# A nanobody against precorrin-2 dehydrogenase

The binder covered a mostly helical surface of precorrin-2 dehydrogenase from Eubacteriales, where exposed leucines and the valines of a neighbouring strand lay among charged side chains. It was a 124-residue nanobody (VHH) with three binding loops, CDR1 to CDR3. All structures and outcomes here were model predictions, not experimental results.

Target sequence: MKKPHFPLFIDLSGKKTVVIGGGAIASRRVDTLLLFCENIEVIAPDVTEELQCLAAGGRIRWVADTYREEYLEGAFLVLAATGCPDCNEEVVRACRAKGILVNAVHRKELCDFYFPAVAVQGSLVAALTASGMNHKMARQAREEVAKVLERLDEGV

Starting binder: QVQLVESGGGLVQAGGSLRLSCAASRYVSLLVIWAWFRRAPGKEREFVAAIKAISGITYYADSVKGRFTISRDHAKNTVSLQMNSLRPEDTAVYYCAIDLNINGPLEEDEFDYWGQGTRVTVSA

Computed backbone of the complex, before any changes:
């Protein structure tokens, strides 16, 4: 039986995060990443309106192109979040050859890490995963944890 | 738990302006959506405007687009709704709400915290 993934809180300050893909999943990942990372680059020929607004406001950098391996240069962390499984697998292979941590949205077996559901209240940060098994449960648990963190922070 | 208190409602003539404010009783995470909903007499509560706290991205119902502006003051832990060019059909009780799921649909049953509402009446 494969051991569960070990949870870590990583300092992403000054580190480059590359998101391959510009759809709804990519947008949701970027929303969370904005709290933790300043250097976010999204690679996709087209992106959601939300991602367009973020790029226009300088919150992310959007490269309006299809994936090419050179777009991984300098990346610390990569999210393969296209609607094309074969493309996501190509991204994973390239990342592993370069020693880059990668998450592939369509295949949990290809992920070096799971993208967590995150709750933040003051200095308290909680991160939850159902190990890729039950997204509804992870979302519901995150909502309950957020309420708990609020109560604990307020109790001071 | 978080309590939301709306203010700024009142009586205004058509074509006029009002600014609504909503204050949270304590700090609210950036990973939330703040929204305004409204309920006109005899109607169901409907979405008006929303803002994602972390990104500042805004959403508007078609009926208010171009006339209403939602904004957030992170330091004051408040959200505001600037309502311009008011019409009699904007008459309603306006509610502030927070959704702890930043990626959820903008439907009233997705929102976790609600204010008591503030009444806006727009006279002809």
């Amino acid at each position: 039986m494969k051991k569960p993934h070990f949870p870590l809180f990583i300092d992403l300050s000054g580190k480059k995060t590359v998101v391959i893909g510009g759809g709804a999943i990519a947008s949701r990942r970027v929303d969370t990443l904005l709290l933790f990372c300043e250097n976010i680059e999204v690679i996709a020929p087209d992106v959601t309106e939300e991602l367009q607004c973020l790029a226009a406001g300088g919150r992310i950098r959007w490269v309006a192109d299809t994936y090419r391996e050179e777009y991984l240069e300098g990346a610390f962390l990569v999210l393969a979040a296209t609607g094309c499984p074969d493309c996501n697998e190509e991204v994973v292979r390239a990342c592993r050859a370069k020693g880059i941590l990668v998450n592939a949205v369509h295949r949990k077996e290809l992920c070096d890490f799971y993208f967590p559901a995150v709750a933040v209240q003051g200095s308290l940060v909680a991160a939850l995963t159902a190990s890729g098994m039950n997204h509804k449960m992870a979302r519901q648990a995150r909502e309950e944890v957020a309420k708990v963190l609020e109560r604990l922070d307020e109790g001071v | 738990q978080v309590q939301l208190v709306e203010s700024g409602g009142g009586l205004v003539q058509a074509g006029g302006s009002l600014r609504l404010s909503c204050a949270a009783s304590r700090y609210v995470s950036l990973l939330v959506i703040w929204a305004w909903f409204r309920r006109a007499p005899g109607k169901e509560r409907e979405f008006v405007a929303a803002i994602k706290a972390i990104s500042g991205i805004t959403y508007y119902a078609d009926s208010v687009k171009g006339r209403f502006t939602i904004s957030r003051d992170h330091a004051k832990n408040t959200v505001s709704l600037q309502m311009n060019s008011l019409r009699p059909e904007d008459t309603a009780v306006y509610y502030c709400a927070i959704d702890l799921n930043i990626n959820g649909p903008l439907e009233e049953d997705e929102f976790d915290y609600w204010g008591q509402g503030t009444r806006v009446t727009v006279s002809a």

Numbering runs sequentially along each chain, not by an antibody scheme, and residues are the binder's unless marked as the target's. A script chose the swaps, building each candidate on the best design so far, called the template.

## Across the three loops

The first candidate was R26Y/S29V/S55K/I57R. In CDR1, R26 had formed a salt bridge with target E154, and S29 a hydrogen bond to the backbone of target V120. In CDR2, S55 had grazed target L34, L54 and R59, while I57 lay against target E50 and L54. Grafting these swaps onto the template greatly loosened its predicted grip. No reliable pose emerged, so contacts could not explain the loss.

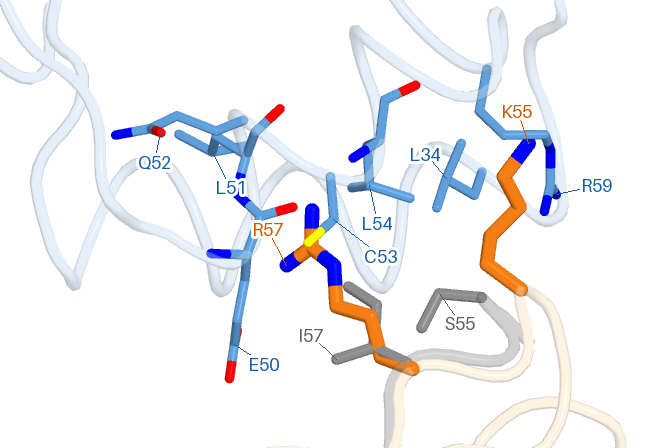
S55K/I57R overlaid on the template's pose near target L34, E50, L54 and R59, with old side chains gray, new ones orange and target residues blue. In every panel, a dashed line is a polar contact in that particular model; the text follows the consensus of the predictions, so the two can differ.

N103I replaced a CDR3 asparagine that had rested on target R28. Carrying it, the candidate was predicted to be a weaker binder than the template. I103 touched target R28 and R139, R26 gained a salt bridge to target D153, and the L31 backbone bonded to target R142. However, Y59 and Y113 lost their hydrogen bonds to target E50 and E150, which may have outweighed the gains.

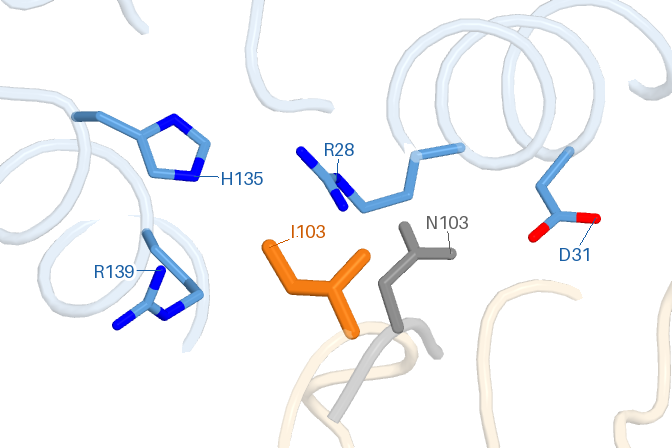
N103I beside target R28, D31 and R139.

In L31W/Y59L/L100F/Y113R, the old L31 had contacted target L35 and V118, and the tyrosines had bonded to target E50 and E150. CDR3's L100 had touched target K147 and made a backbone hydrogen bond to target R142. This variant was expected to bind far more weakly than the template. Its placement was uncertain; the larger aromatics may have crowded the leucine sites.

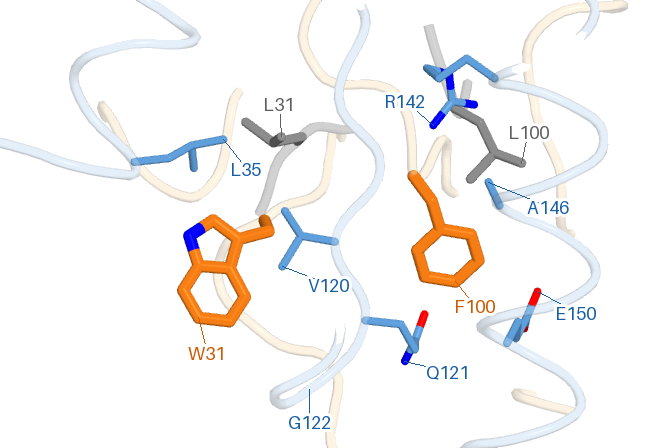
L31W/L100F with target L35, V120, R142 and A146.

I54L/Y59K/I102R/Y113N replaced the same tyrosines, along with I102, which had brushed target D31. It also altered CDR2's I54, which had sat on target L34 and L35 with a backbone hydrogen bond to target R59. Against the target, this form performed far worse than the template in the prediction. It had no dependable pose, and removing both tyrosine hydroxyls was only one possible cause.

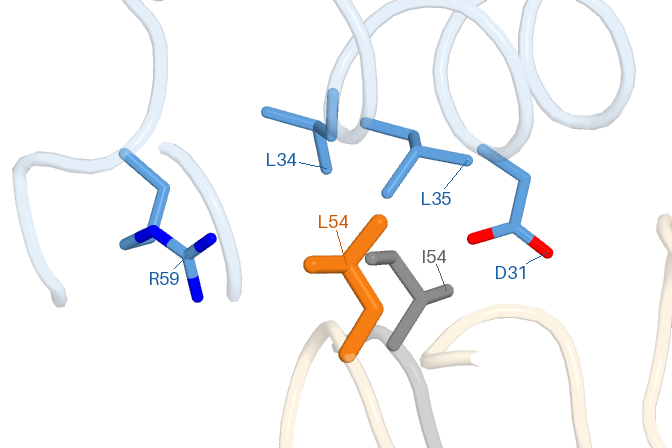
I54L among target D31, L34, L35 and R59.

S29T/I54F/S55G/Y59F changed the residues bonded to target V120 and E50, the isoleucine on target L34 and L35, and the lightly engaged S55. The computed verdict was a much worse binder, with no settled position. Even these partly conservative swaps removed a hydroxyl at 59 and added bulk at 54, though neither effect was isolated.

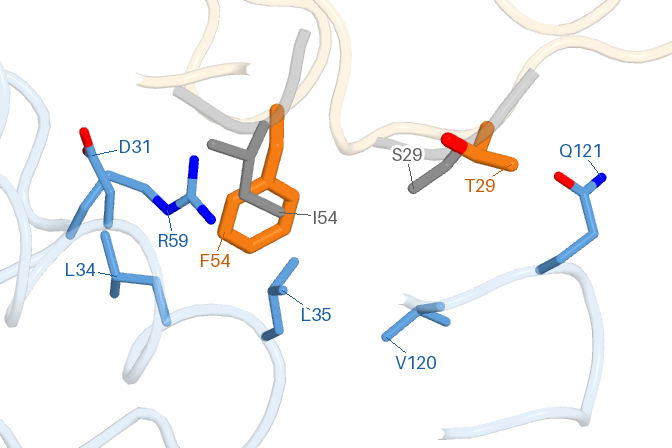
I54F/S29T with target L34, L35, V120 and Q121.

L31K/I54P/L100D/Y113F altered both aliphatic residues at 31 and 54 that met target L35, the leucine on target K147 and the tyrosine bonded to target E150. Modelled target engagement fell far below the template's. No trustworthy complex resulted, plausibly because charged groups are costly to bury where leucines had been.

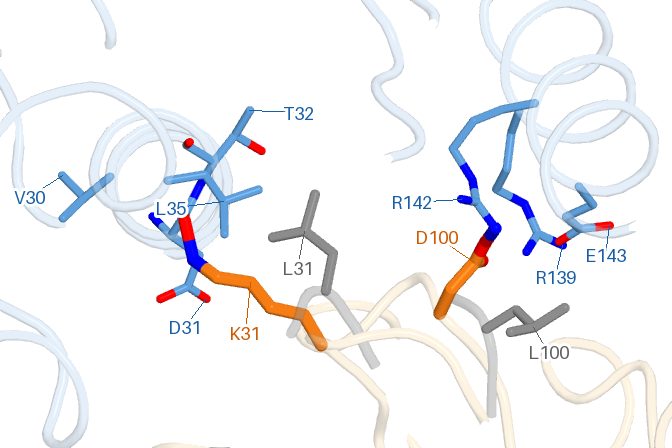
L31K/L100D near target D31, L35, R142 and E143.

R26K/Y27Q/L30K/L31E stayed within CDR1. R26 had paired with target E154, Y27 had made a backbone hydrogen bond to target Q121, and both leucines had covered target L35. Adding these swaps sharply weakened the template's predicted hold. The pose was unresolved, but two charges would presumably make a poor cover for a hydrophobic patch.

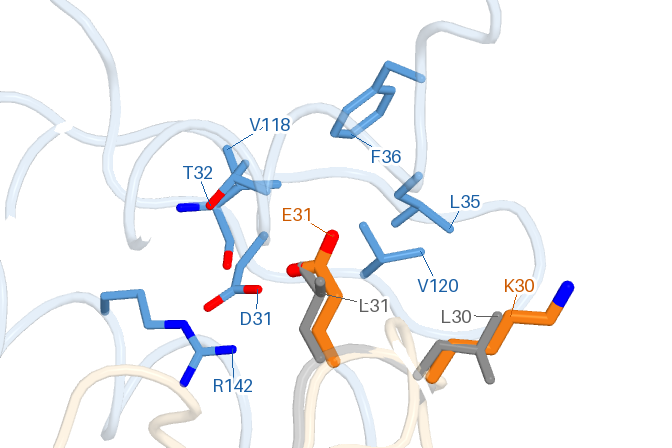
L31E/L30K overlaid on the template's pose near target L35, V118 and V120.

## The CDR3 tip and neighbouring loops

N103H changed the asparagine lying against target R28. With it, the binder was predicted to be stronger, and it became the template. H103 kept that contact and both touched and hydrogen-bonded to target D31, against which K52 now also packed. Histidine probably suited the site because its ring can lie along an arginine while donating a hydrogen bond to a carboxylate.

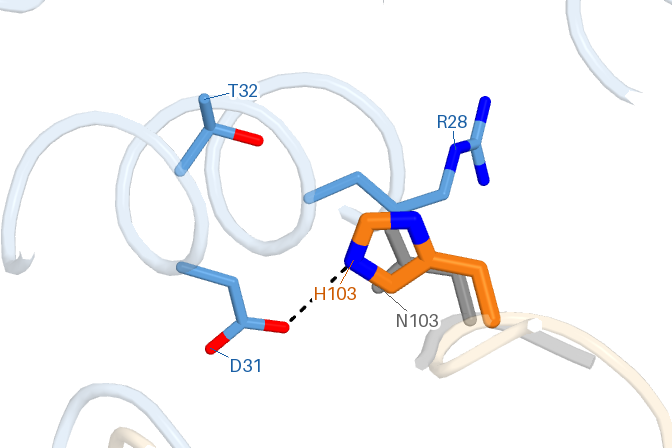
N103H beside target R28, D31 and T32.

In L31A/K52V/S55W/Y59R, CDR2's K52 had formed salt bridges with target D31 and E50. L31 had met target L35 and V118, S55 had skimmed the surface around target L54, and Y59 had bonded to target E50. The variant was expected to show far weaker binding than the new template. It could not be placed reliably; losing the lysine's charge, shrinking L31 or crowding position 55 could each have contributed.

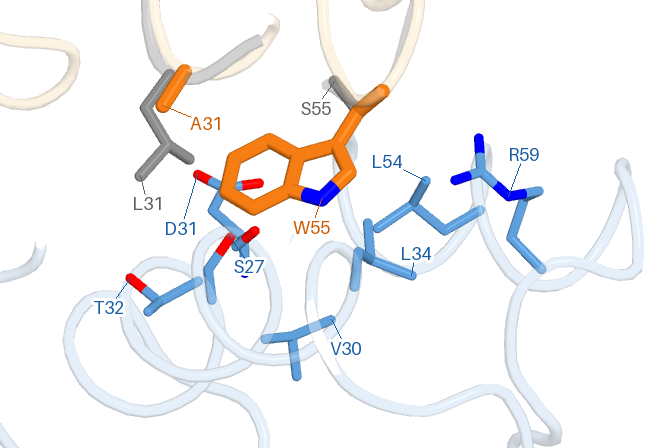
S55W/L31A overlaid on the template's pose near target D31, L34, L54 and R59.

I57R/Y59N/Y113E replaced two CDR2 residues lying against target E50, plus Y113, which by then only grazed target K147 and E150. This form performed far worse than the template in the model and lacked a credible pose. The new charges looked complementary to the target's, but apparently could not make up for the side chains removed.

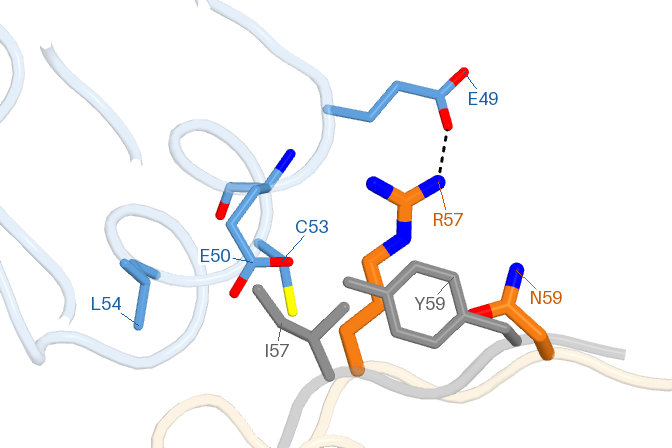
I57R/Y59N with target E49, E50, C53 and L54.

R26F/S29W/L31F/I54F introduced aromatics throughout. In this template R26 had paired with target E150 and E154, S29 had bonded to target V120, and L31 and I54 had shared target L35. The prediction was a much poorer binder. No clear binding mode emerged, perhaps because the rings were too bulky or could not replace the polar contacts.

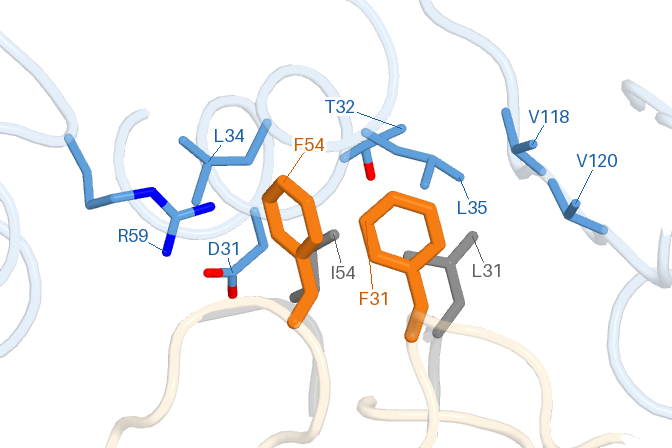
L31F/I54F overlaid on the template's pose near target L34, L35 and V118.

H103E exchanged the histidine touching target R28 and D31 for an acid. Its computed effect was reduced engagement relative to the template. E103 formed a salt bridge with target R28 but gave up target D31, and framework residue V2 lost contact with target E150. Repulsion between the neighbouring carboxylates may have outweighed the new ion pair.

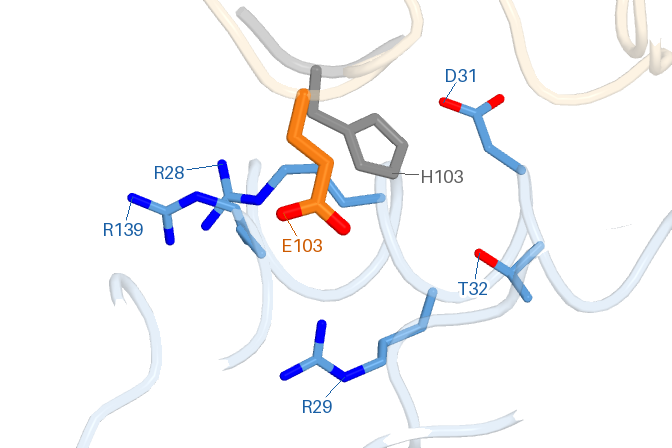
H103E beside target R28, D31 and R139.

## CDR2 and the flanks of CDR3

Before S55T/I57F/P105G/Y113F, I57 had rested on target E50 and L54. S55 and Y113 had made only glancing contacts, including target L54 and E150 respectively, and P105 had no steady partner. Grafting on these swaps improved the predicted grip, and all were carried forward. T55 bonded to target E50 and leaned on target L54, F57 spread over target E49, E50 and C53, and F113 met target E150. G105 made no lasting contact. K52 and L100 added packing on target E50 and A146 respectively, while Y59 lost its hydrogen bond. Fuller coverage of the helix may have helped, though no single swap could be credited.

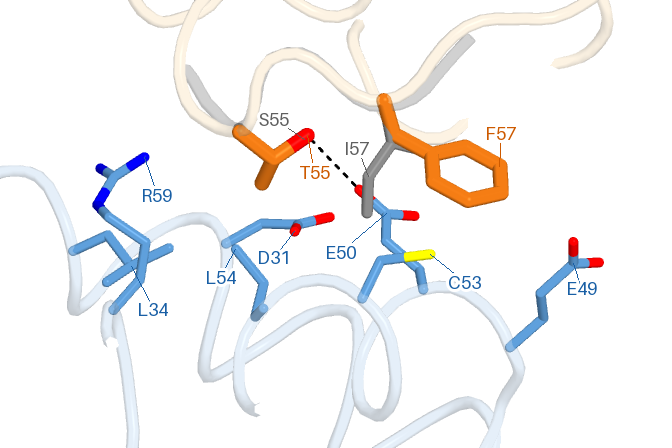
S55T/I57F with target E49, E50, C53 and L54.

D99L/D112N/F113Y lay within CDR3. D99 had lacked a steady target contact, D112 had brushed target K147, and F113 had lain on target E150. Carrying these swaps, the binder was modelled as stronger and became the template. N112 hydrogen-bonded to target E143 and Y113 to target E150, while L99 stayed unengaged. Y59 regained its bond to target E50 and L100 reached target E143. In exchange, T55's bond and K52's packing at target E50 were lost, as was Q1's backbone bond to target E154. Shedding negative charge and adding donors near the target's glutamates plausibly helped together.

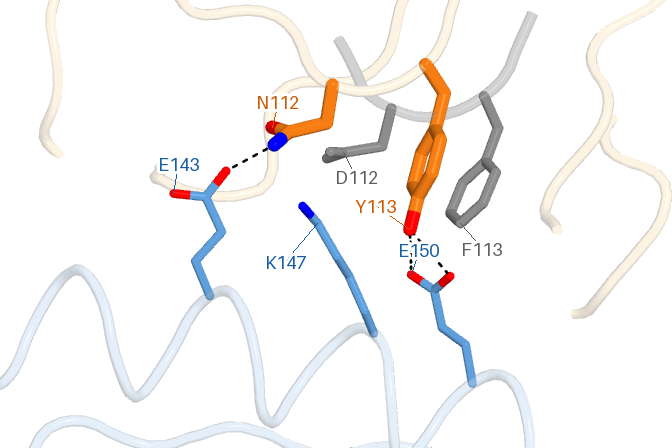
F113Y/D112N with target E143, K147 and E150.

I54V/F57I/N101D/H103N changed I54 on target L34 and L35, F57 on target E49, E50 and C53, and H103 on target R28 and D31. N101 had only skimmed target R139 and R142. The variant was expected to bind far more weakly than the template. D101 gained a salt bridge with target R139, but V54 traded target L34 for target D31, I57 no longer reached target E49, and N103 lost target D31. The smaller side chains probably surrendered more than the salt bridge supplied.

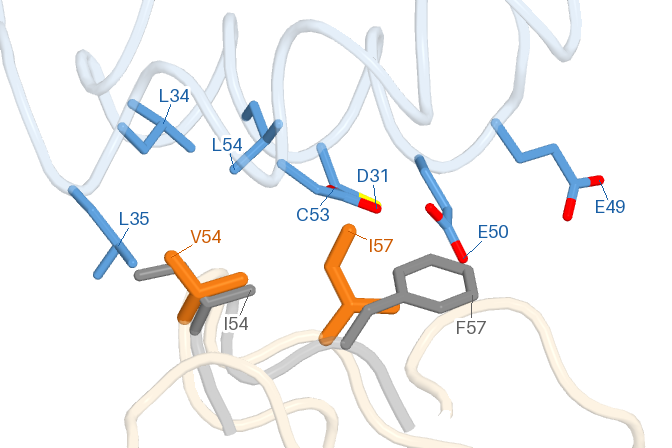
I54V/F57I with target L34, L35, E49, E50 and C53.

L30F/I54M/N101Q altered two residues resting on target L35 and the asparagine loosely touching target R139 and R142. Predicted engagement dropped far below the template's. Without a reliable pose the cause remained open, although the hydrophobic patch may have been sensitive to side-chain shape.

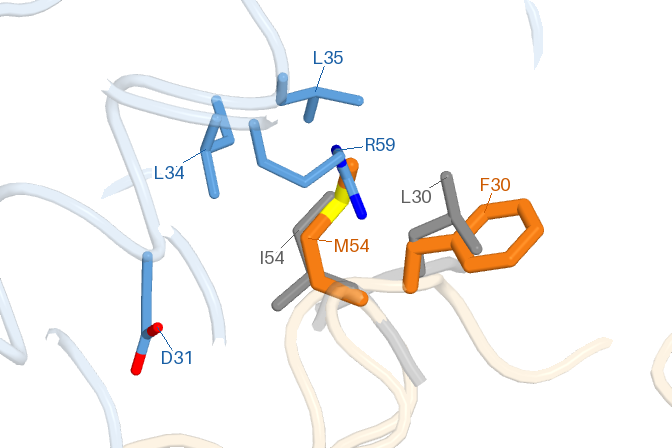
I54M/L30F near target D31, L34, L35 and R59.

## The whole interface

The best design carried S55T/I57F/D99L/N103H/P105G/D112N, with position 113 back to tyrosine. It was predicted to bind far better than the start, through a confidently modelled interface.

Final binder: QVQLVESGGGLVQAGGSLRLSCAASRYVSLLVIWAWFRRAPGKEREFVAAIKAITGFTYYADSVKGRFTISRDHAKNTVSLQMNSLRPEDTAVYYCAILLNIHGGLEEDEFNYWGQGTRVTVSA

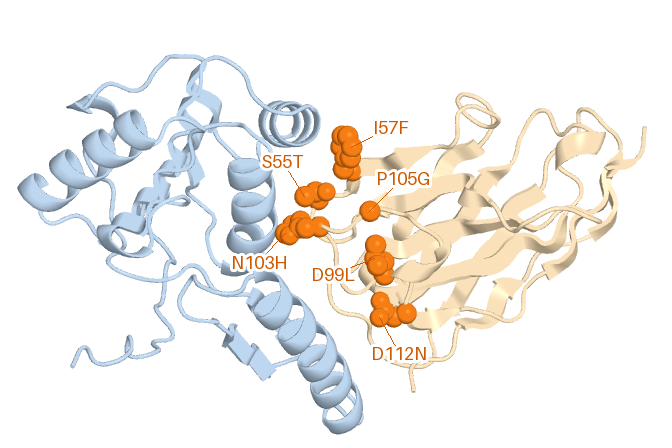
The final complex, with the target pale blue, the binder pale orange and side chains that differ from the start as orange spheres.

The predictions favored aliphatic L30, L31 and I54 over the patch formed by target L34, L35 and V118, with Y27 and S29 hydrogen-bonding to the adjacent strand. In CDR2, they favored a positive K52 between target D31 and E50, a compact T55 on target L54, and aromatic F57 and Y59 around target E50. In CDR3, they favored L100 against target E143 and K147, and neutral donors, N112 and Y113, facing target E143 and E150. The clearest preference, isolated by single swaps, was for histidine at 103 over asparagine, isoleucine or glutamate, probably because it engaged both target R28 and D31.

The predictions disfavored combinations that put charges or bulky rings on the leucine patch, reshaped I54 or replaced Y59, although none of those swaps was tested alone. They also disfavored candidates that gained a salt bridge while giving up existing packing or hydrogen bonds.